Mutating a minibinder against a DUF4251 domain-containing protein

The surface our binder covers is a broad sheet of beta strands, with loops and a helix at its margins. Leucines, valines and methionines sit among threonines and a few charged side chains. It belongs to a DUF4251 domain-containing protein from a Sphingobacteriales bacterium. Every structure and binding outcome here is a computed prediction, untested by experiment.

Here is the target: MKRKLLSTALAVCLLSLHSFSQEINFRSAKEKEVNKKTLFSSAAERISITTNQIQNLFSLPTGKGTSIRFAGNLQLVGQVVTNEQQPNLQTFTMKCTNYPGALLTISKVTLQDGSVMYTGAILNHQSKDIIMLEKDDAGNYAWQKKNLSELIQD

And here is the starting binder, 67 residues long: MMKVKEKKLFEDFDGDPLIKFTISVTVEENGKKVEKLFALTIPLDEELSDEDEAEEIAEAIAKKQLQ

Backbone model:
């Protein structure tokens, strides 16, 4: 839908002697893009995190509210929705209330050689920003703020 | 290459719909192919009710996360 907007708008103006829903959808999509907000502006740009801190998330039970404090002014308040443990893939999902509409997802992946890698993101698809879990060349993990639309456009 | 291995529609405690994607990415490390898994849960709402659009978002994030 979004990739066709500029060409379609010109054609629609020439054909629009009748009301049609396609122009309405085009305007709604564009208004959503313009109105997107930055959700994580108060958090530091990059926040170091240890593998122990990541692993401890998997000890949190589903249900009632919880609060997780990271360094760099990043605190997640909300509810653990899923905490599924399988031999080679453990997943953790938390619905955040202090960042409305945001979900934290963490995966613990056990590779065939027995090594472990972590992946994760704090995502609200309606915001301009996202926080991704990254591992540097030395093997150290961090939360890294990124622009969501730049990740998706490719 | 990247493959969606599972998509699971479920609800949070408030009854709001969520969709979980489990994505496999095969990468080459030290001359061997290694399968890496990534999971991401995305809320569905009036602005993102299309499972195919949610899948595209999950795939884009998985690509960046596992490279």
């Amino acid at each position: 839908m979004k990739r066709k907007l500029l060409s379609t708008a010109l054609a629609v103006c020439l054909l629009s002697l009748h009301s049609f829903s396609q122009e309405i959808n085009f305007r709604s999509a564009k208004e959503k893009e313009v109105n997107k907000k930055t959700l994580f502006s108060s958090a530091a740009e990059r926040i170091s995190i240890t593998t122990n801190q990541i692993q401890n998330l998997f000890s949190l039970p589903t249900g009632k509210g919880t609060s997780i404090r990271f360094a760099g002014n990043l605190q997640l308040v909300g509810q653990v929705v899923t905490n599924e443990q399988q031999p080679n893939l453990q997943t953790f999902t938390m619905k955040c209330t202090n960042y409305p509409g945001a979900l934290l997802t963490i995966s613990k992946v056990t590779l065939q050689d027995g090594s472990v890698m972590y992946t994760g993101a704090i995502l609200n698809h309606q915001s301009k920003d996202i926080i991704m879990l990254e591992k540097d060349d030395a093997g150290n993990y961090a939360w890294q703020k990124k622009n969501l639309s730049e990740l998706i456009q490719d | 290459m990247m493959k969606v291995k599972e998509k699971k529609l479920f609800e949070d405690f408030d009854g709001d719909p969520l969709i979980k994607f489990t994505i496999s990415v095969t990468v080459e490390e030290n001359g061997k192919k290694v399968e890496k898994l990534f999971a991401l849960t995305i809320p569905l709402d009036e602005e993102l009710s299309d499972e195919d659009e949610a899948e595209e978002i999950a795939e884009a994030i998985a690509k960046k996360q596992l490279q």

The binder meets this surface with three strands, their loops and a helix. At each step a script makes a mutation in the parent sequence, meaning the best design so far. Only a predicted improvement is carried forward.

We begin with E47D. The binder's E47 sits in a loop and just grazes target K32 and Q126. When E47D is introduced, the predicted complex is about as tight as before. The shorter aspartate has no lasting contact with the target, which suggests those glancing touches contribute little.

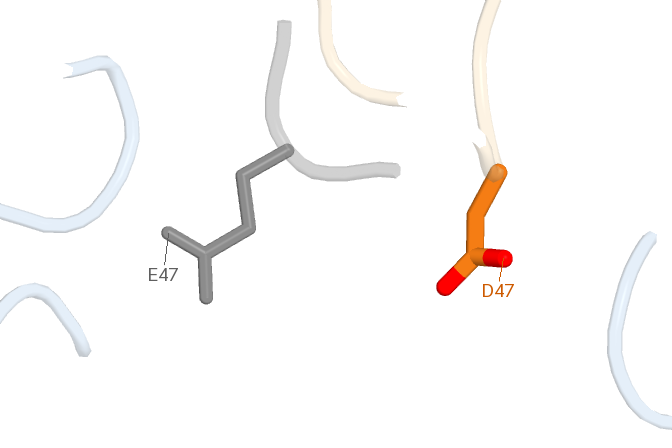
E47D, with the old binder laid onto the new pose, the old side chain gray and the new one orange; target residues, blue in close-ups, are too distant to draw here. Here and below, any dashes link polar atoms that lie close in one sampled model; the text counts only contacts that most of the models share.

Next is I61V, in the binder's helix, where isoleucine rests against target L123 and I130. The sequence containing I61V is predicted to bind more tightly, and it becomes the parent sequence. Valine keeps I130 and lets go of L123, while binder L18 picks up target L103. Perhaps having one carbon fewer lets the helix settle more comfortably on this hydrophobic patch.

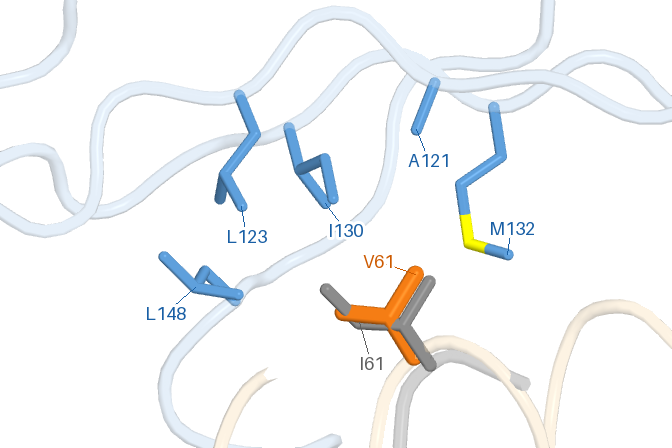
I61V among target A121, L123, I130, M132 and L148.

E53F replaces a helix glutamate that has no stable partner on the target. If you make E53F, predicted binding goes down. The ring reaches target H125 and I152, but binder D45 loses its hydrogen bond to H125, and binder V61 comes away from target I130. The added bulk may disturb more than it contributes.

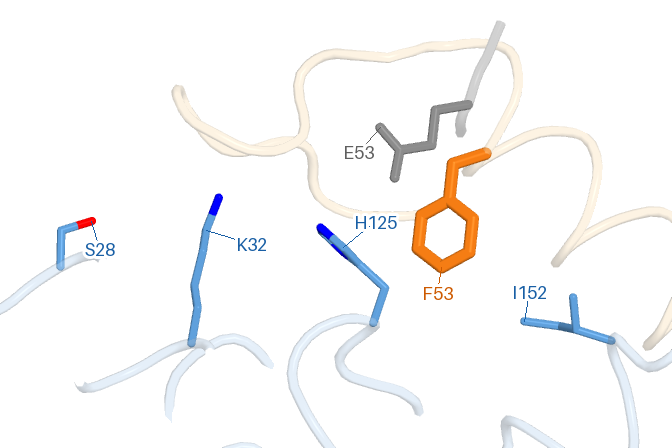
E53F with target S28, K32, H125 and I152.

A39Y takes us to the binder's third strand, where alanine lies against target T91 and makes a backbone hydrogen bond to S107. For the A39Y variant, the computed strength of binding shrinks. Tyrosine touches target L89, T91, S107 and V109, yet binder K8 loses its salt bridge to target E84, and binder K20 loses hold of T91. The large ring probably crowds the neighboring strands.

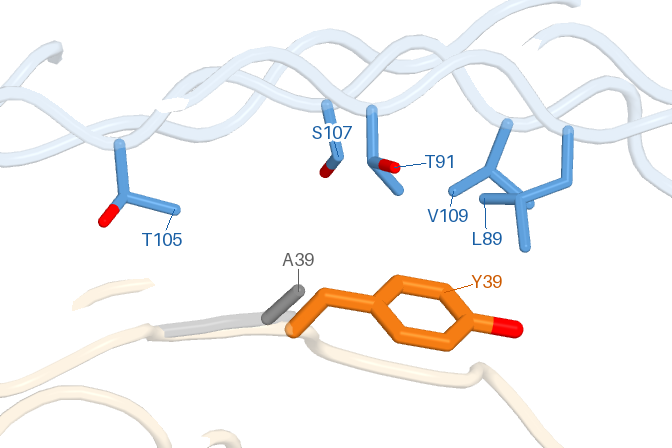
A39Y beside target L89, T91, T105, S107 and V109.

With E47Y we return to the loop glutamate, which in this parent sequence touches target Q126 and has a backbone hydrogen bond to K32. When tyrosine is introduced, the modelled complex is essentially no tighter or weaker. The ring finds no steady partner, and contacts gained and lost elsewhere may offset each other.

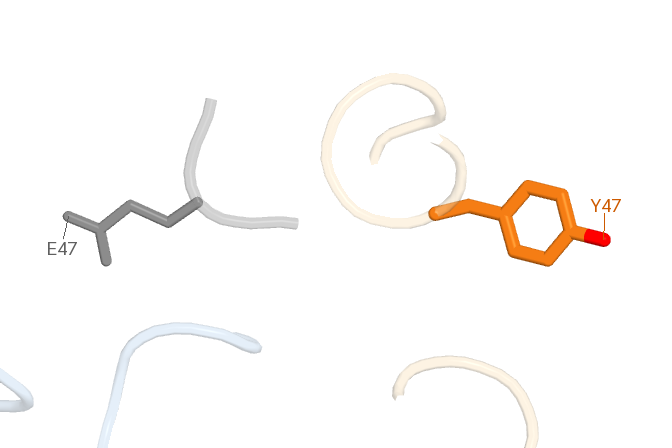
E47Y, with the old binder laid onto the new pose and no target residue near enough to draw.

Now consider I42L, at a third-strand isoleucine that leans on target L123. The sequence containing I42L binds more tightly in the prediction, so it joins I61V in the parent sequence. Leucine touches the same L123, and elsewhere contacts are only lost, so the contacts don't explain the gain. Moving the side chain's branch outward may simply fit better.

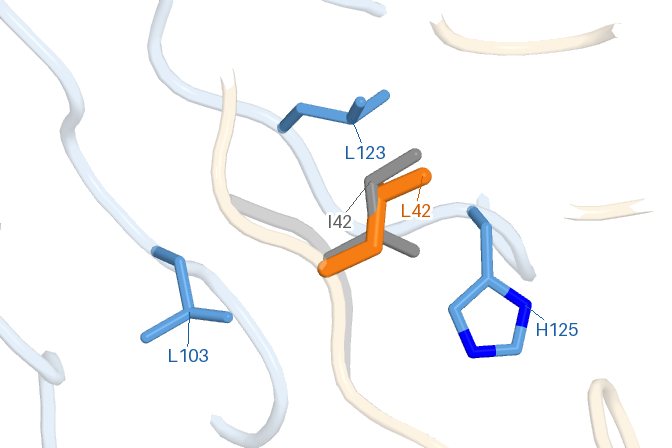
I42L with target L103, L123 and H125.

F13Y adds a hydroxyl to a binder loop ring lying across target T62, G63, Q79 and V81. If you make F13Y, expected binding stays roughly put. Tyrosine hydrogen-bonds to T62 and the backbone of G63 but gives up Q79 and V81, apparently an even trade.

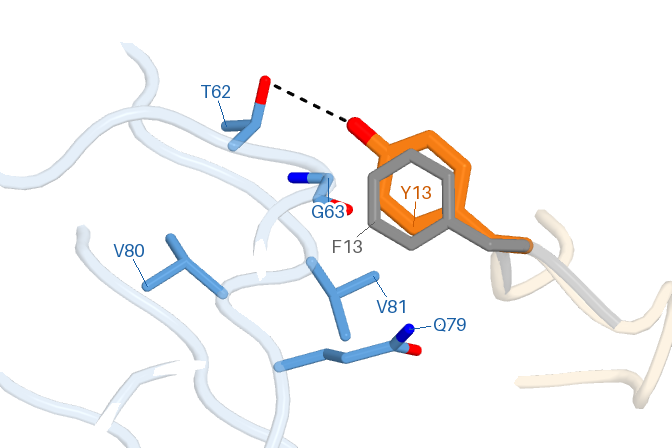
F13Y against target T62, G63, Q79, V80 and V81.

Back on the helix, A60I enlarges an alanine that touches target I152. For the A60I variant, the predicted strength of binding persists. Isoleucine reaches target L151 as well as I152, so there seems to be room here, though little reward for filling it.

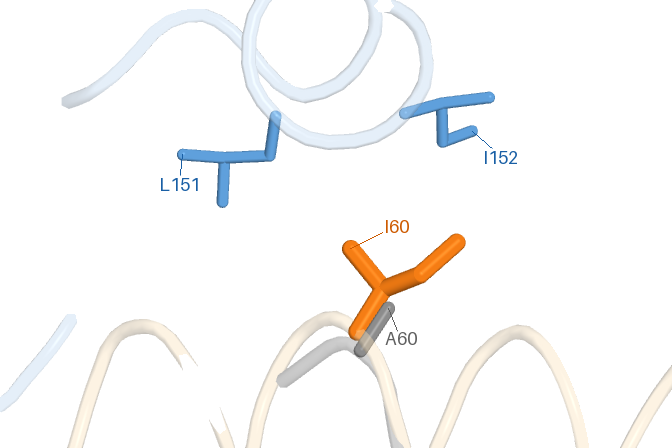
A60I next to target L151 and I152.

L66V lies near the end of that helix, where leucine only brushes target M117 and T119. When L66V is introduced, the predicted complex is weaker. Valine holds no regular contact with the target. That light touch may matter, or valine may support the helix less well than leucine does.

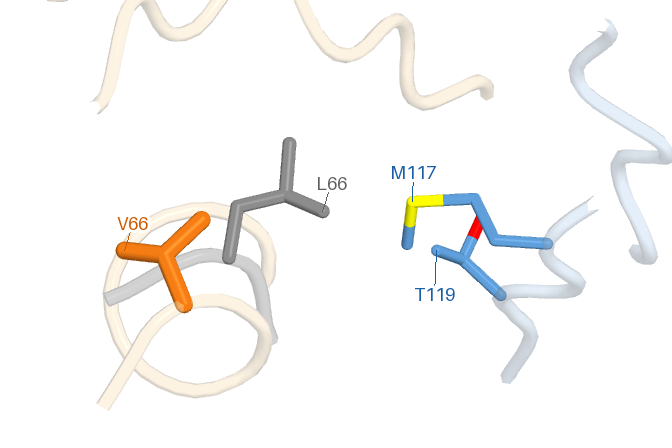
L66V near target M117 and T119.

D45T changes a binder loop aspartate that hydrogen-bonds to target H125. The sequence containing D45T is expected to bind more loosely. Threonine hardly reaches the histidine, and binder P43 loses it too. The same hydrogen bond disappears without penalty in E47Y, so aspartate may also help by shaping the loop.

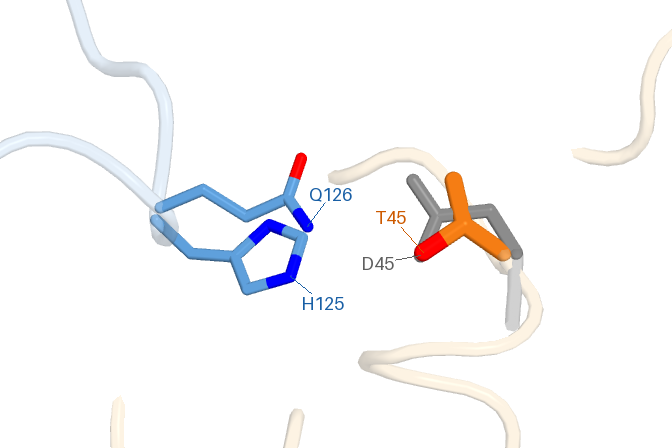
D45T with target H125 and Q126.

V25Q is in the binder's second strand, at a valine with no sustained target contact. If you make V25Q, computed binding goes up, and the parent sequence takes on this mutation. Glutamine doesn't engage the target either, but binder V34 now meets target L111, and binder F38 meets target G120, while binder A39 loses its backbone bond to target S107. The benefit is presumably indirect, perhaps through a shift of the third strand.

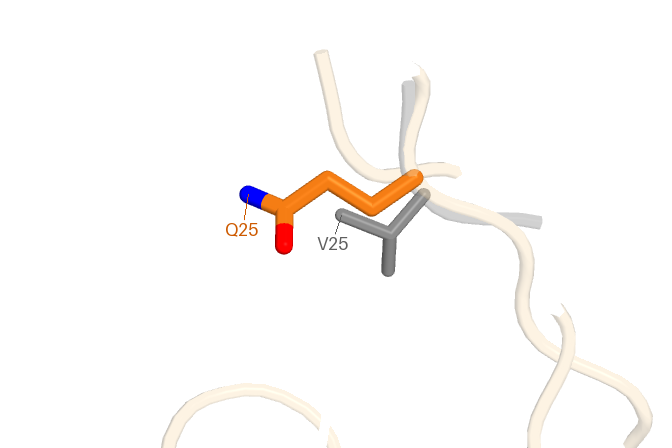
V25Q, with no target residue close enough to draw.

K64E reverses a charge on the helix. The lysine lies against target M132, L151 and the similarly positive K146. For the K64E variant, modelled binding strength holds about level. Glutamate keeps those neighbors and forms a salt bridge with K146, but it also sits near target E134. One repulsion may have replaced another.

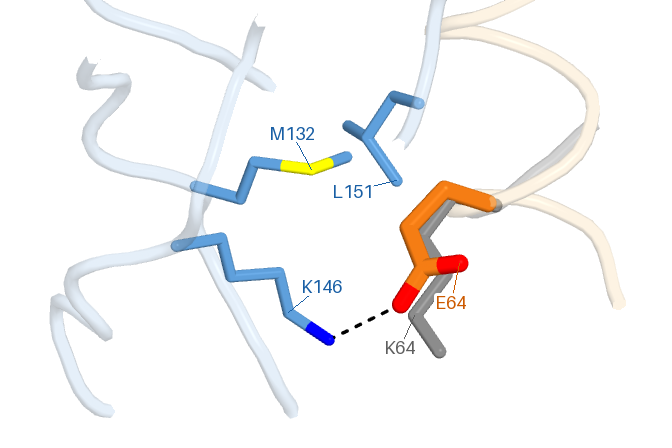
K64E among target M132, K146 and L151.

E47S puts a small polar residue in place of the loop glutamate, which currently rests on target Q126. When E47S is introduced, the complex is predicted to be about equally tight. Serine keeps Q126 and hydrogen-bonds to target H125. Such bonds may gain little over the ones water would supply.

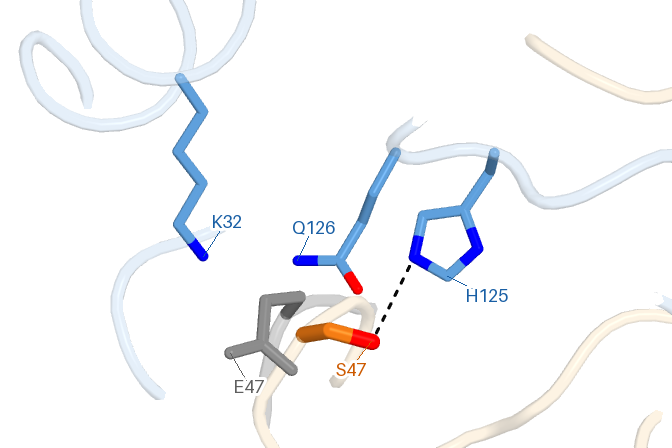
E47S with target K32, H125 and Q126.

L66S revisits the helix-end leucine, now just skimming target T119. The sequence containing L66S is modelled as binding more loosely. Serine, like valine, makes no lasting contact. Both are shorter than leucine and poorer helix formers, so either reach or helix stability could account for the pair of results.

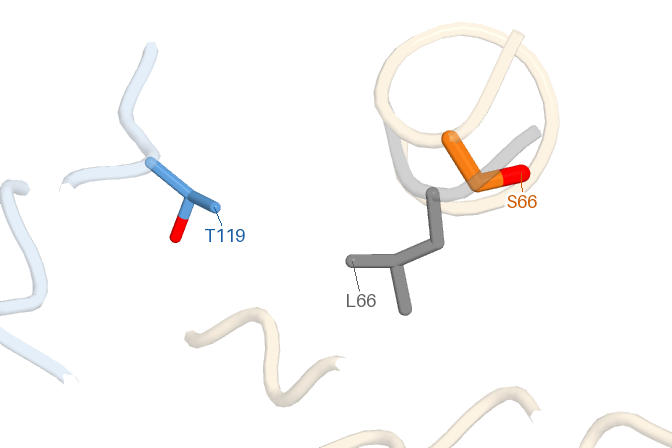
L66S near target T119.

L48V shortens a binder loop leucine that sits against target H125. If you make L48V, predicted binding drops. Valine still touches H125, so the contacts offer no clear explanation. Leucine's longer reach may cover the histidine ring more fully.

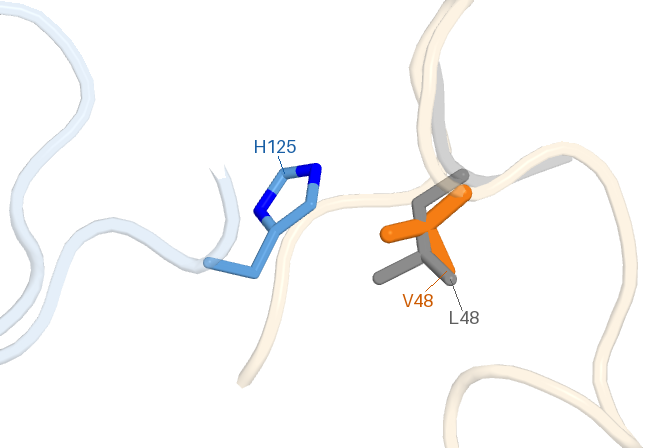
L48V beside target H125.

F13H swaps the phenylalanine covering target T62, G63, Q79 and V81 for a smaller, polar ring. For the F13H variant, expected binding strength remains much the same. Histidine touches G63 and hydrogen-bonds to the target backbone at G63, V80 and V81. As with tyrosine, polar bonds seem to make up for lost packing.

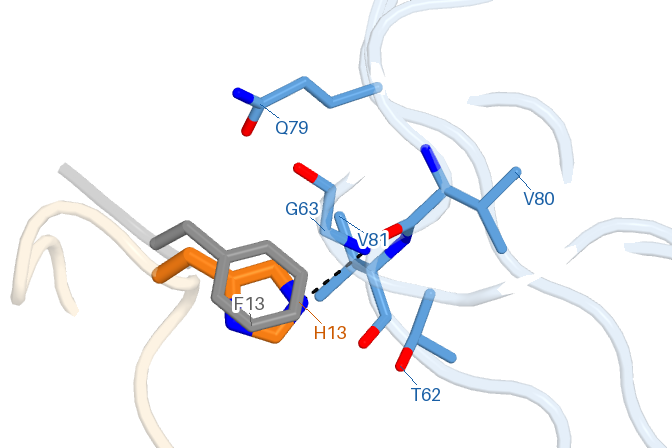
F13H against target T62, G63, Q79, V80 and V81.

K33N alters a third-strand lysine that makes only glancing contact with target Q112. When K33N is introduced, computed affinity is little different. Asparagine has no consistent partner, suggesting that this position is peripheral.

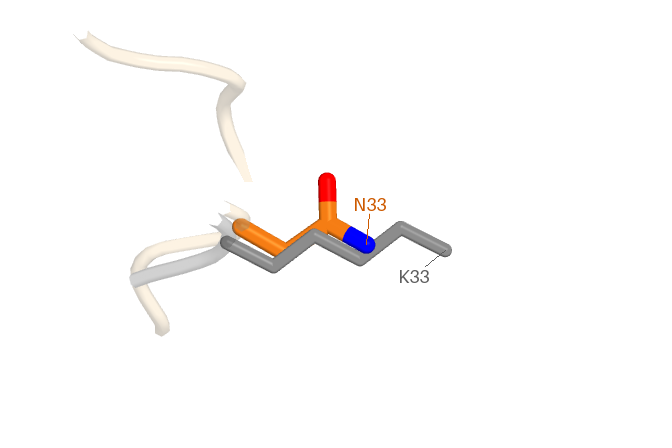
K33N, with no target residue within drawing distance.

Along the same strand, L37K replaces a leucine that nestles against target L89 and V109 and makes a backbone hydrogen bond to T119. The sequence containing L37K is predicted to bind about as tightly as its parent. Lysine preserves all of these contacts, probably because its long hydrocarbon stem can stand in for leucine, and binder F38 gains target A121.

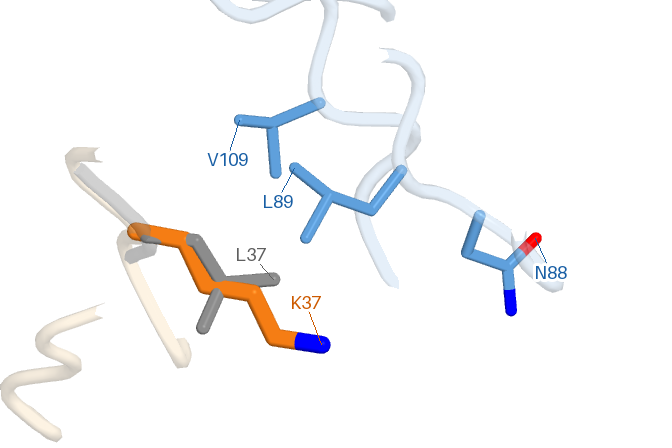
L37K with target N88, L89 and V109.

That leaves V25Q+I42L+I61V as the best design overall. It is predicted to bind far better than the starting binder, and its interface is modelled with confidence.

Here is its sequence: MMKVKEKKLFEDFDGDPLIKFTISQTVEENGKKVEKLFALTLPLDEELSDEDEAEEIAEAVAKKQLQ

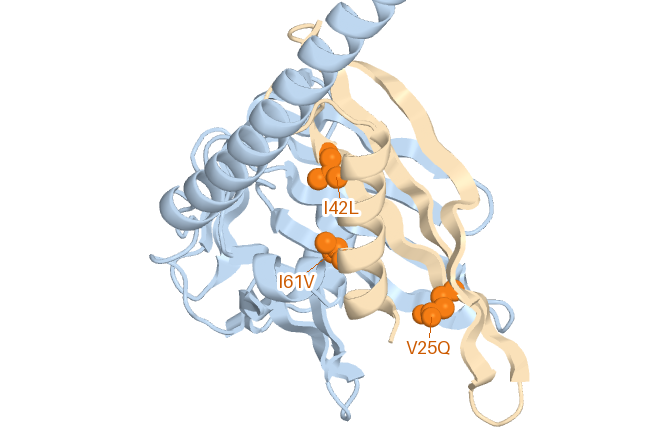
The whole final complex, target pale blue and binder pale orange, with the side chains of V25Q+I42L+I61V as orange spheres.

So what does this target want? The predictions favor a binder whose third strand lies close along the sheet, with backbone hydrogen bonds from binder L37 and T41 to target T119 and T105. They favor well-fitted aliphatic side chains: leucines at binder 40 and 42 on target L123, and valine at binder 61 on target I130 and M132. Around target H125, they favor keeping the binder's P43, D45 and L48. Away from the interface, they prefer glutamine to valine at binder 25.

The modelled interface also rests on salt bridges from binder K8 and K20 to target E84 and from binder D12 and D16 to target K95, and on hydrogen bonds from binder Q65 to the target backbone, although no step tests these positions. Binder position 13 accepts each aromatic ring tried, and positions 33, 37, 47, 60 and 64 tolerate the substitutions we have seen.

The predictions disfavor large rings at binder 39 and 53, threonine at 45, and shorter replacements for the leucines at 48 and 66. On this surface, an added contact is no guarantee of tighter predicted binding, so look at what each mutation does to its neighbors.